Side-chain changes in a nanobody modelled against a BrnT family toxin

The nanobody covered a surface of a bacterial BrnT family toxin where helices and loops met strands, forming a largely hydrophobic patch bordered by polar and basic residues. All structures and outcomes described here were computed, and no binding was measured.

Target sequence: MADVIWTWDPHKADINRSKHGLSFETAVLIFRDPCLISDLDPHENEVRWRSLGMVMGVMLLVVHTEPVETLGSSAPVGRIISARKATRVERRAYHNE

Starting nanobody: QVQLQESGGGLVQAGGSLRLSCAASGFDVSDAPMGWYRQAPGKEREFVAAIFDGGFTYYADSVKGRFTISRDNAKNTVYLQMNSLKPEDTAVYYCAAIDLASAVPDEYWGQGTQVTVSS

This is the structural model for those sequences.
Amino acid sequence: MADVIWTWDPHKADINRSKHGLSFETAVLIFRDPCLISDLDPHENEVRWRSLGMVMGVMLLVVHTEPVETLGSSAPVGRIISARKATRVERRAYHNE
Amino acid sequence: QVQLQESGGGLVQAGGSLRLSCAASGFDVSDAPMGWYRQAPGKEREFVAAIFDGGFTYYADSVKGRFTISRDNAKNTVYLQMNSLKPEDTAVYYCAAIDLASAVPDEYWGQGTQVTVSS
């Protein structure tokens, strides 16, 4: 996904940093991974994705909204919801794809 | 200007220990994902360990349990404590960082420090 503007709730970012030890600023770097893979993350009220990608040799799983064209923005806008290290099962799925 | 300078490499016998240091300037080590990579002769550079800006650490399977990455924010330095060294750990070790403060985050690398583990 090229040229997406990522946003987030600062309070959720603080909770995620305390819980998982990484910032959303770092998490969005997965979108530079040319081997990024994504699956729908079921959610009642909006389209969300679970994306797996590499940052500094570490596989991260990032939950985010689908980027959408937004009036007044130079690129589609998406929202980061959570970010964590991928599990061993998730890492194997990435490498087998 | 972002700069990374590694030190602490050398020759050590198998089973020994070394601590590598990566002194950073131009950014705070607490604000960036940082890591260690290594390259043995004739091989591609491989991931060793990372420490993220929130304190989370991660290790390659080949070094897990033997190596520890840490940082000292007061000295603006990241360390790699290497214990139970094996001949296959012989490589040039590189420190790397991503500067999140720039408009386009970019990777920065040190010049490397040689670690040689004799049998």

Numbering is sequential along each chain and follows no antibody scheme. Residues belong to the nanobody unless marked as the target's. At the start, CDR2 lay along target G21 to S23 and reached target K85. CDR1 and framework residues Y37 and F47 gathered around target M56, while CDR3 met the helix carrying target L29. Each round altered the current lead, the best design so far, and changes were carried forward only if the design ranked better.

In round 1, F to L at position 52 in CDR2 ranked worse than the start. The phenylalanine had rested against target L22, T26, V55, V58 and L60, whereas leucine reached only L22. The smaller side chain probably filled this patch less well in the starting design.

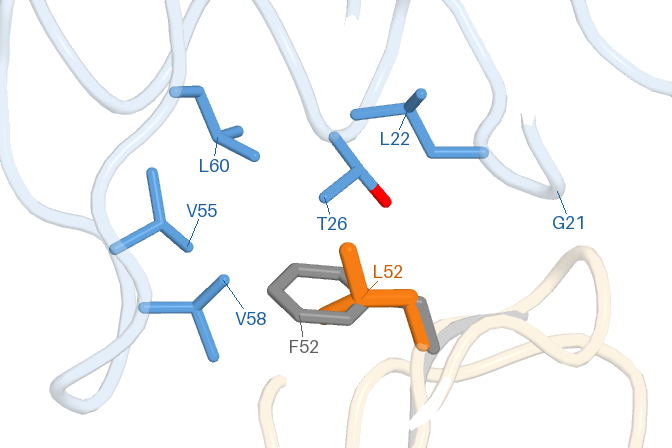
F to L at position 52 near target L22, T26, V55, V58 and L60, with the old side chain gray, the new one orange and target residues blue. Here and below, any dashes link polar atoms that lie close in one sampled model; the text counts only contacts that most of the models share.

Round 2 combined D to Y at position 53 with Y to E at position 58, and predicted binding was weaker. Y53 leaned on target R17 but lost the aspartate's hydrogen bonds to target R17, S23 and T26. E58 exchanged a hydrogen bond to target R91 for a salt bridge with target K85. Backbone bonds from G54 and G55 to target G21 also disappeared, though the effects of the two changes could not be separated.

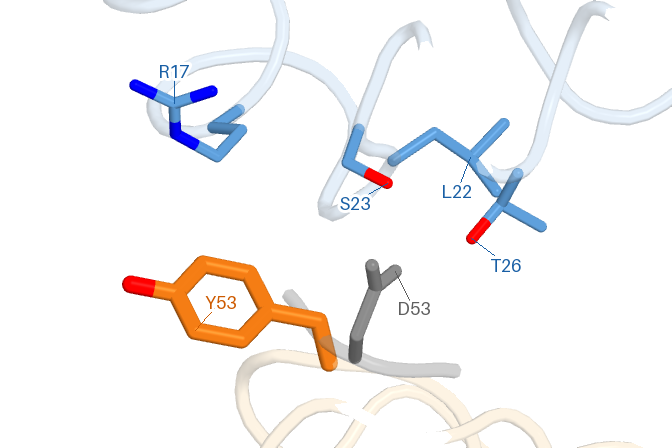
D to Y at position 53, with target R17, L22, S23 and T26.

With I to M at position 98 in round 3, the modelled interface deteriorated. Either CDR3 side chain contacted target L29 and M56, so the contacts did not explain the decline.

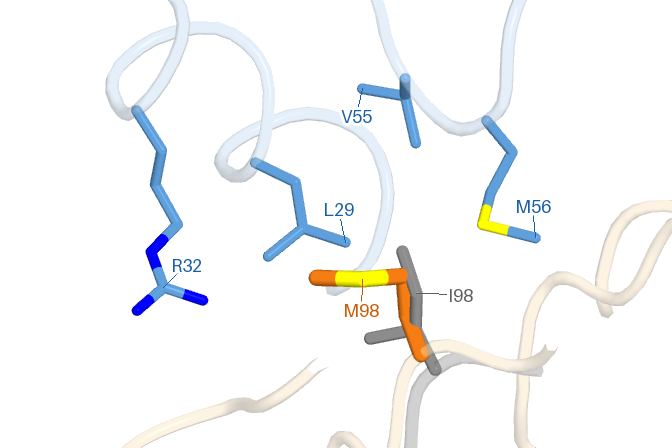
I to M at position 98, with target L29, R32, V55 and M56.

Round 4 introduced P to V at position 33 in CDR1, which ranked better and became the current lead. Like proline, valine sat against target T26 and M56. Elsewhere, A96 gained contact with target M56 and L100 lost contact with target E25. Replacing the rigid proline may have let the loops settle around the target methionine.

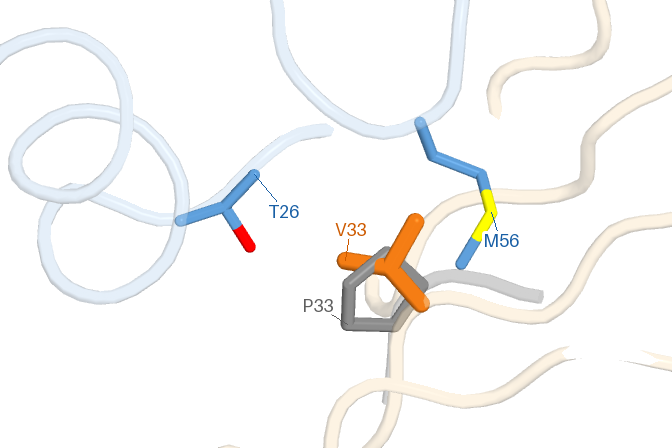
P to V at position 33, with target T26 and M56.

In round 5, D to L at position 53 made predicted binding far weaker. In the current lead, aspartate formed a salt bridge with target R17 and hydrogen bonds with target S23 and T26. The nonpolar leucine side chain could supply neither and only grazed the surface. Neighbouring G54 and G55 also lost their backbone bonds to target G21.

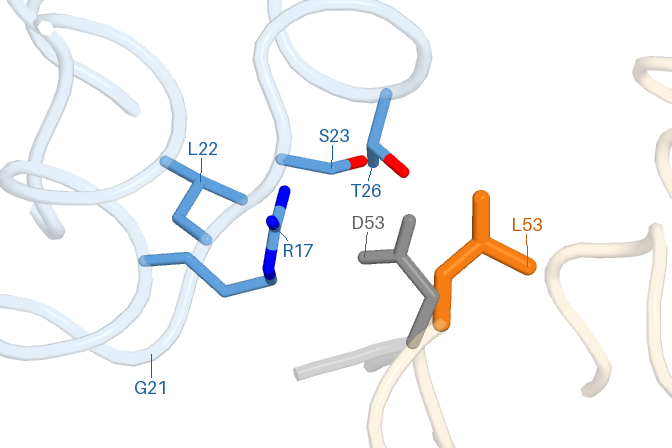
D to L at position 53, with target R17, G21, S23 and T26.

The change in round 6, Y to D at position 58 in CDR2, improved the modelled interface and was carried forward alongside V33. Aspartate kept the tyrosine's contacts with target V58 and K85 and added a salt bridge to that lysine. The charge pairing apparently outweighed both the loss of contact between F56 and target V58 and the approach of the nanobody's own K64 to target K85.

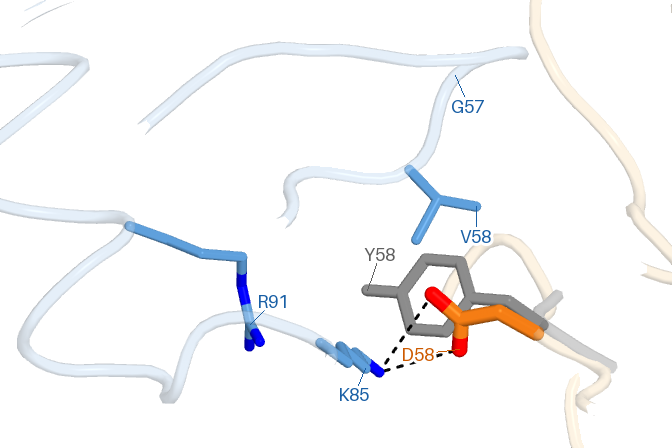
Y to D at position 58, with target G57, V58, K85 and R91.

Round 7 paired G to N at position 55 with D to Q at position 58, and the design ranked far worse. N55 made no lasting contact, forfeiting the glycine's backbone bond to target G21, and G54 lost its equivalent bond. Neutral Q58 offered target K85 a hydrogen bond in place of the salt bridge. A disturbed CDR2 turn, the missing charge or both could have been responsible.

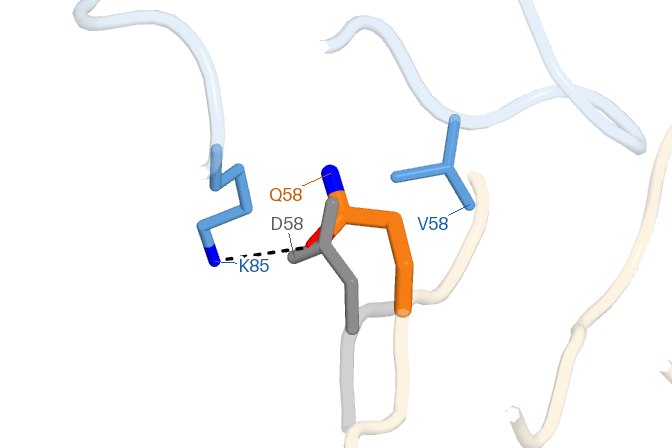
D to Q at position 58, with target V58 and K85.

In round 8, T to I at position 57 left the ranking about level and was not kept. Neither side chain engaged the target consistently, which may explain the tolerance despite some shifts in nearby contacts.

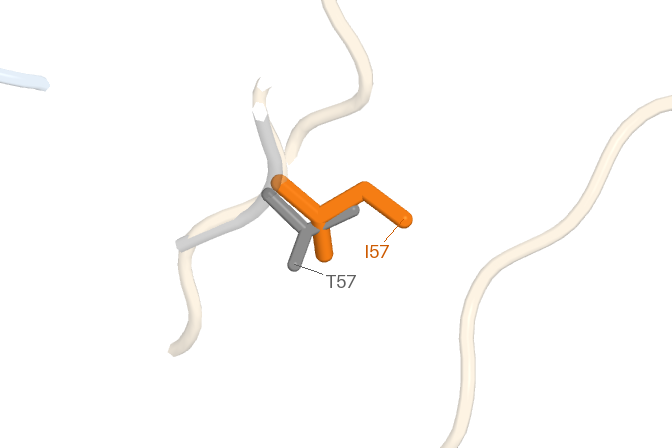
T to I at position 57, with no target residue near enough to be drawn.

Predicted binding became much weaker in round 9, after D to M at position 58. Methionine still lay against target V58 and K85 but could not form the salt bridge. Because this change came alone, it supported the inference that charge pairing was the aspartate's main contribution.

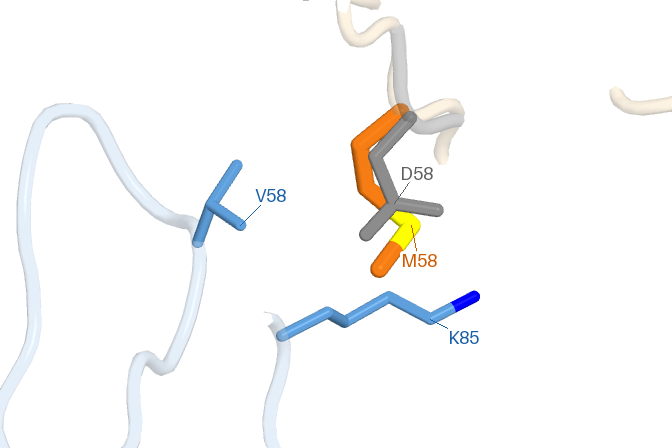
D to M at position 58, with target V58 and K85.

Round 10 tested D to M at position 53, and the modelled interface deteriorated sharply. Methionine merely brushed target S23 and T26, with none of the aspartate's hydrogen bonds or its salt bridge to target R17. As with leucine, a hydrophobic side chain seemed poorly suited to this polar site.

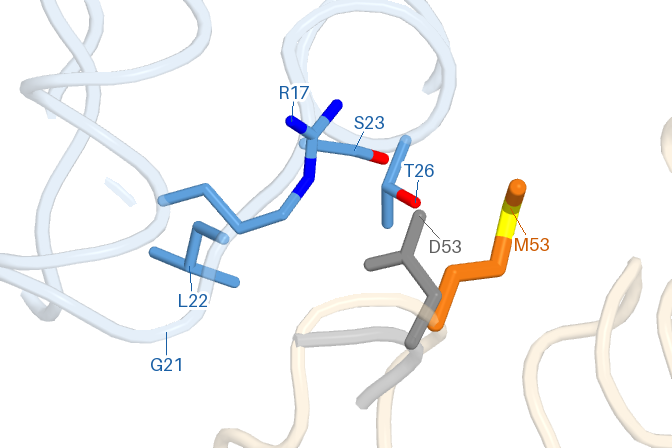
D to M at position 53, with target R17, G21, S23 and T26.

In round 11, F to G at position 56 left predicted binding essentially unchanged, and the current lead stood. Removing the ring ended its packing against target G21 and K85, but the backbone bond to that glycine survived, and the T57 backbone gained a bond to target K85. The main chain may have mattered more here than the ring.

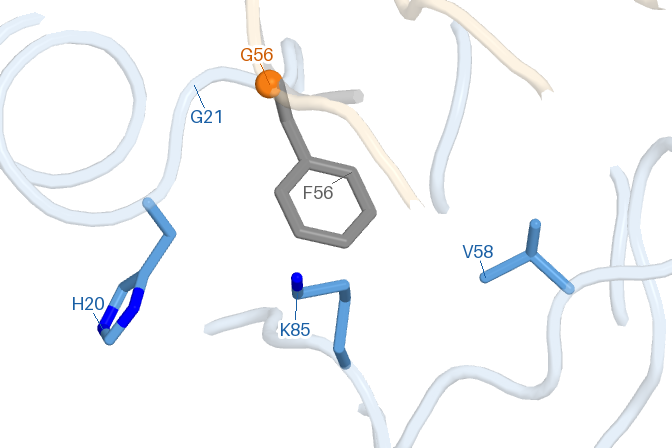
F to G at position 56, with target H20, G21, V58 and K85.

Round 12, D to S at position 53, ranked worse. Serine preserved hydrogen bonds to the side chains of target S23 and T26 but lost the links to target R17 and the target S23 backbone. The penalty was smaller than with leucine or methionine, suggesting that a hydroxyl could do part of the carboxylate's work.

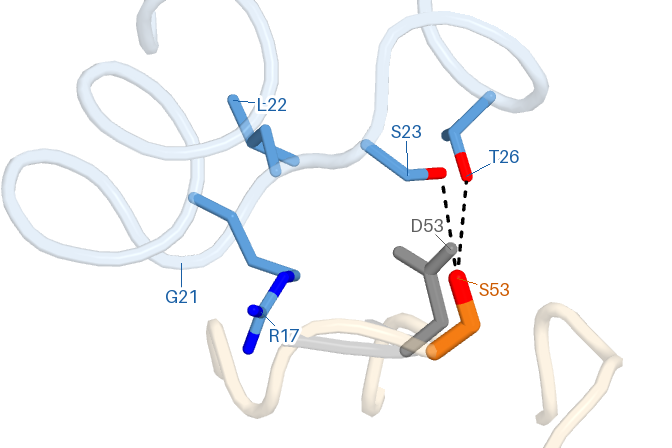
D to S at position 53, with target R17, G21, S23 and T26.

In round 13, S to F at position 30 together with D to T at position 58 gave weaker predicted binding. F30 in CDR1 only skimmed target R17, where serine had made no stable contact. T58 stayed against target V58 but replaced the salt bridge to target K85 with a hydrogen bond. Lost charge was a plausible cause, although this pairing did not isolate it.

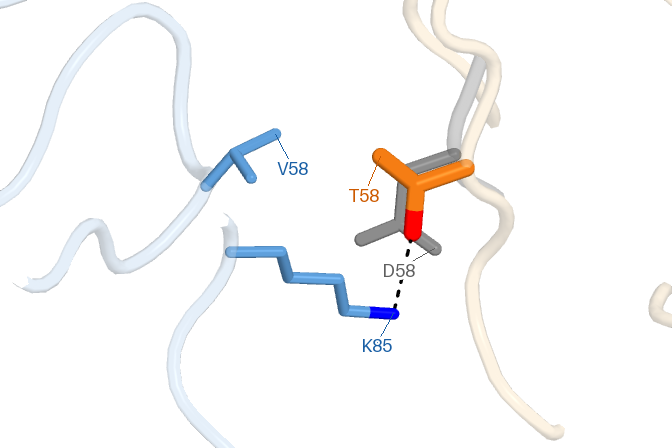
D to T at position 58, with target V58 and K85.

Round 14 made the change S to D at position 30, which ranked about the same and was dropped. The aspartate scarcely reached target R17 and formed no salt bridge, so its complementary charge seemed too peripheral to help.

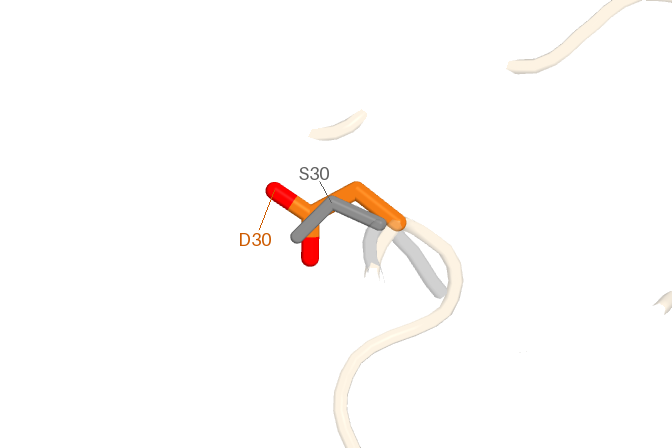
S to D at position 30, with no target residue within drawing range.

After A to V at position 97 in round 15, the modelled interface was no better or worse, and alanine stayed. Both CDR3 residues had only marginal contact with target M56, so the extra bulk added no evident packing.

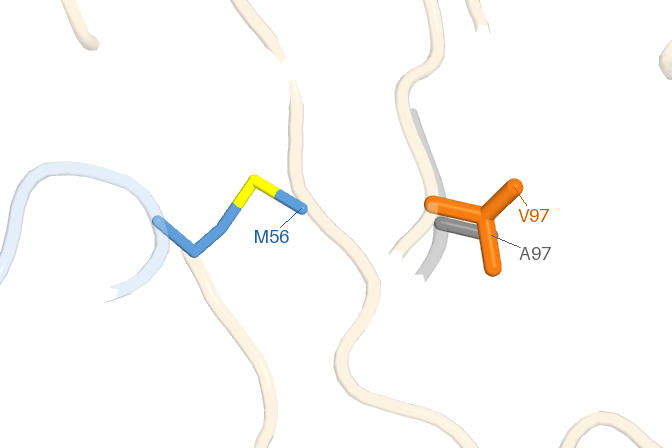
A to V at position 97, with target M56.

Round 16 combined G to T at position 54 with V to L at position 104; predicted binding was stronger, and both entered the current lead. Glycine had offered only a backbone bond to target G21. Threonine hydrogen-bonded to that backbone too, while nestling against target R17, G21, L22 and S23. Adjacent D53 lost its bonds to target T26 and the target S23 backbone and came near the like charge of target E25. Position 104 in CDR3 had no persistent contact before or after, making T54 the likelier contributor, but neither change was tested alone.

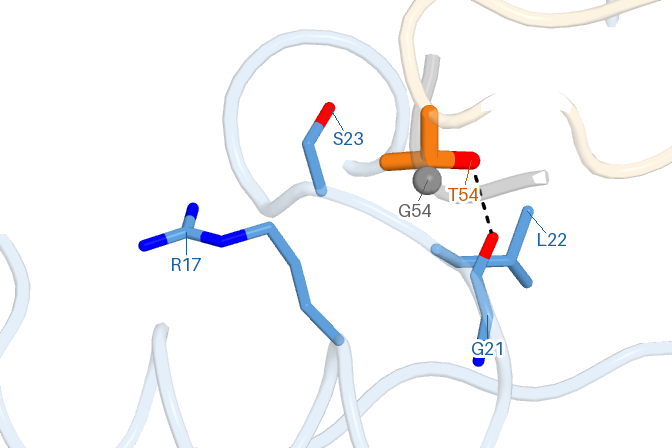
G to T at position 54, with target R17, G21, L22 and S23.

In round 17, F to L at position 52 with P to L at position 105 ranked level with the current lead, and neither was kept. L52 held target T26 but gave up target L22, V55 and V58. L105 reproduced the proline's contact with target L29 and its backbone bond to target R32. The contacts did not explain why L52 was tolerated here but not in round 1; the accompanying change or those adopted in between may have compensated.

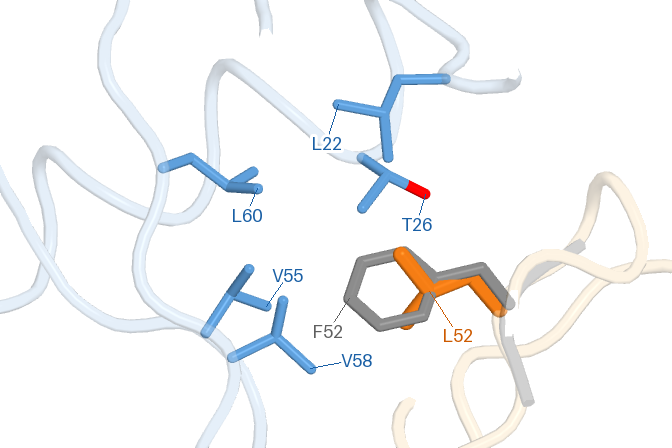
F to L at position 52, with target L22, T26, V55, V58 and L60.

Round 18, D to E at position 53, made no appreciable difference to predicted binding, and aspartate remained. By then D53 hydrogen-bonded only to target S23, whereas glutamate reached target T26 as well. V33 and T54 lost some packing, but the longer acid appeared to be an adequate substitute.

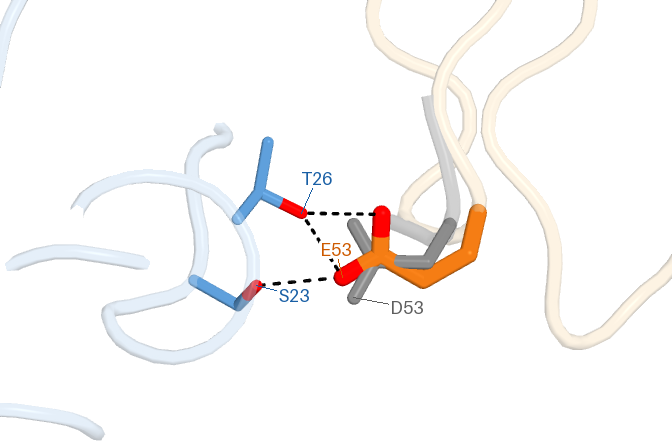
D to E at position 53, with target S23 and T26.

Round 19 joined P to L at position 105 with D to P at position 106; the ranking held steady and neither was adopted. L105 again maintained the contact with target L29 and the backbone bond to target R32, while position 106 had no sustained contact in either form.

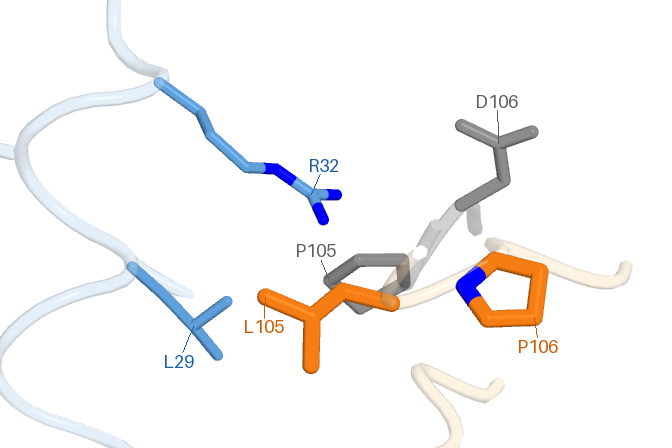
P to L at position 105 and D to P at position 106, with target L29 and R32.

The best design overall came from round 16. It carried P to V at position 33, G to T at position 54, Y to D at position 58 and V to L at position 104. It ranked far better than the start, and its interface was predicted with confidence.

Final nanobody: QVQLQESGGGLVQAGGSLRLSCAASGFDVSDAVMGWYRQAPGKEREFVAAIFDTGFTDYADSVKGRFTISRDNAKNTVYLQMNSLKPEDTAVYYCAAIDLASALPDEYWGQGTQVTVSS

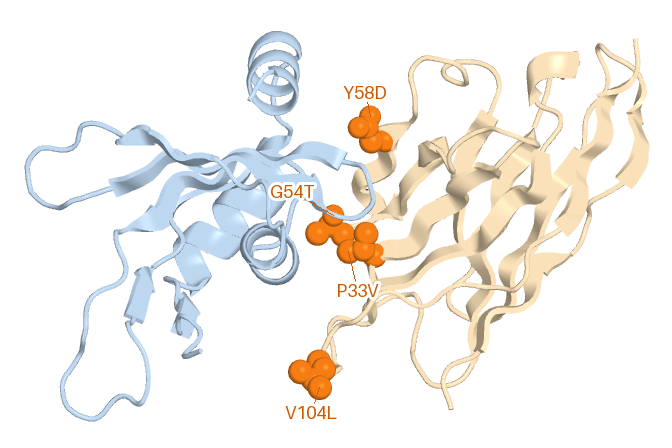
The whole final complex, with the target pale blue, the nanobody pale orange and side chains that differ from the start as orange spheres.

Taken together, the predictions favored a hydrophobic centre with acidic side chains at its polar borders. V33, Y37, F47, A50, A96 and I98 surrounded target M56, with valine preferred to proline at position 33 and isoleucine to methionine at position 98. F52 spanned target L22, T26, V55 and V58 and was a safer choice than leucine, while I98, L100 and P105 covered target L29. Changes at positions 30, 56, 57, 97, 105 and 106 offered no predicted gain.

At the borders, the models favored aspartate at position 58 to pair with target K85, and aspartate or glutamate at position 53 to hydrogen-bond around target S23. Threonine at position 54, tested only alongside L104, added packing against the same target loop. The clearest things to avoid, according to the predictions, were a hydrophobic side chain at position 53 and the loss of the negative charge at position 58.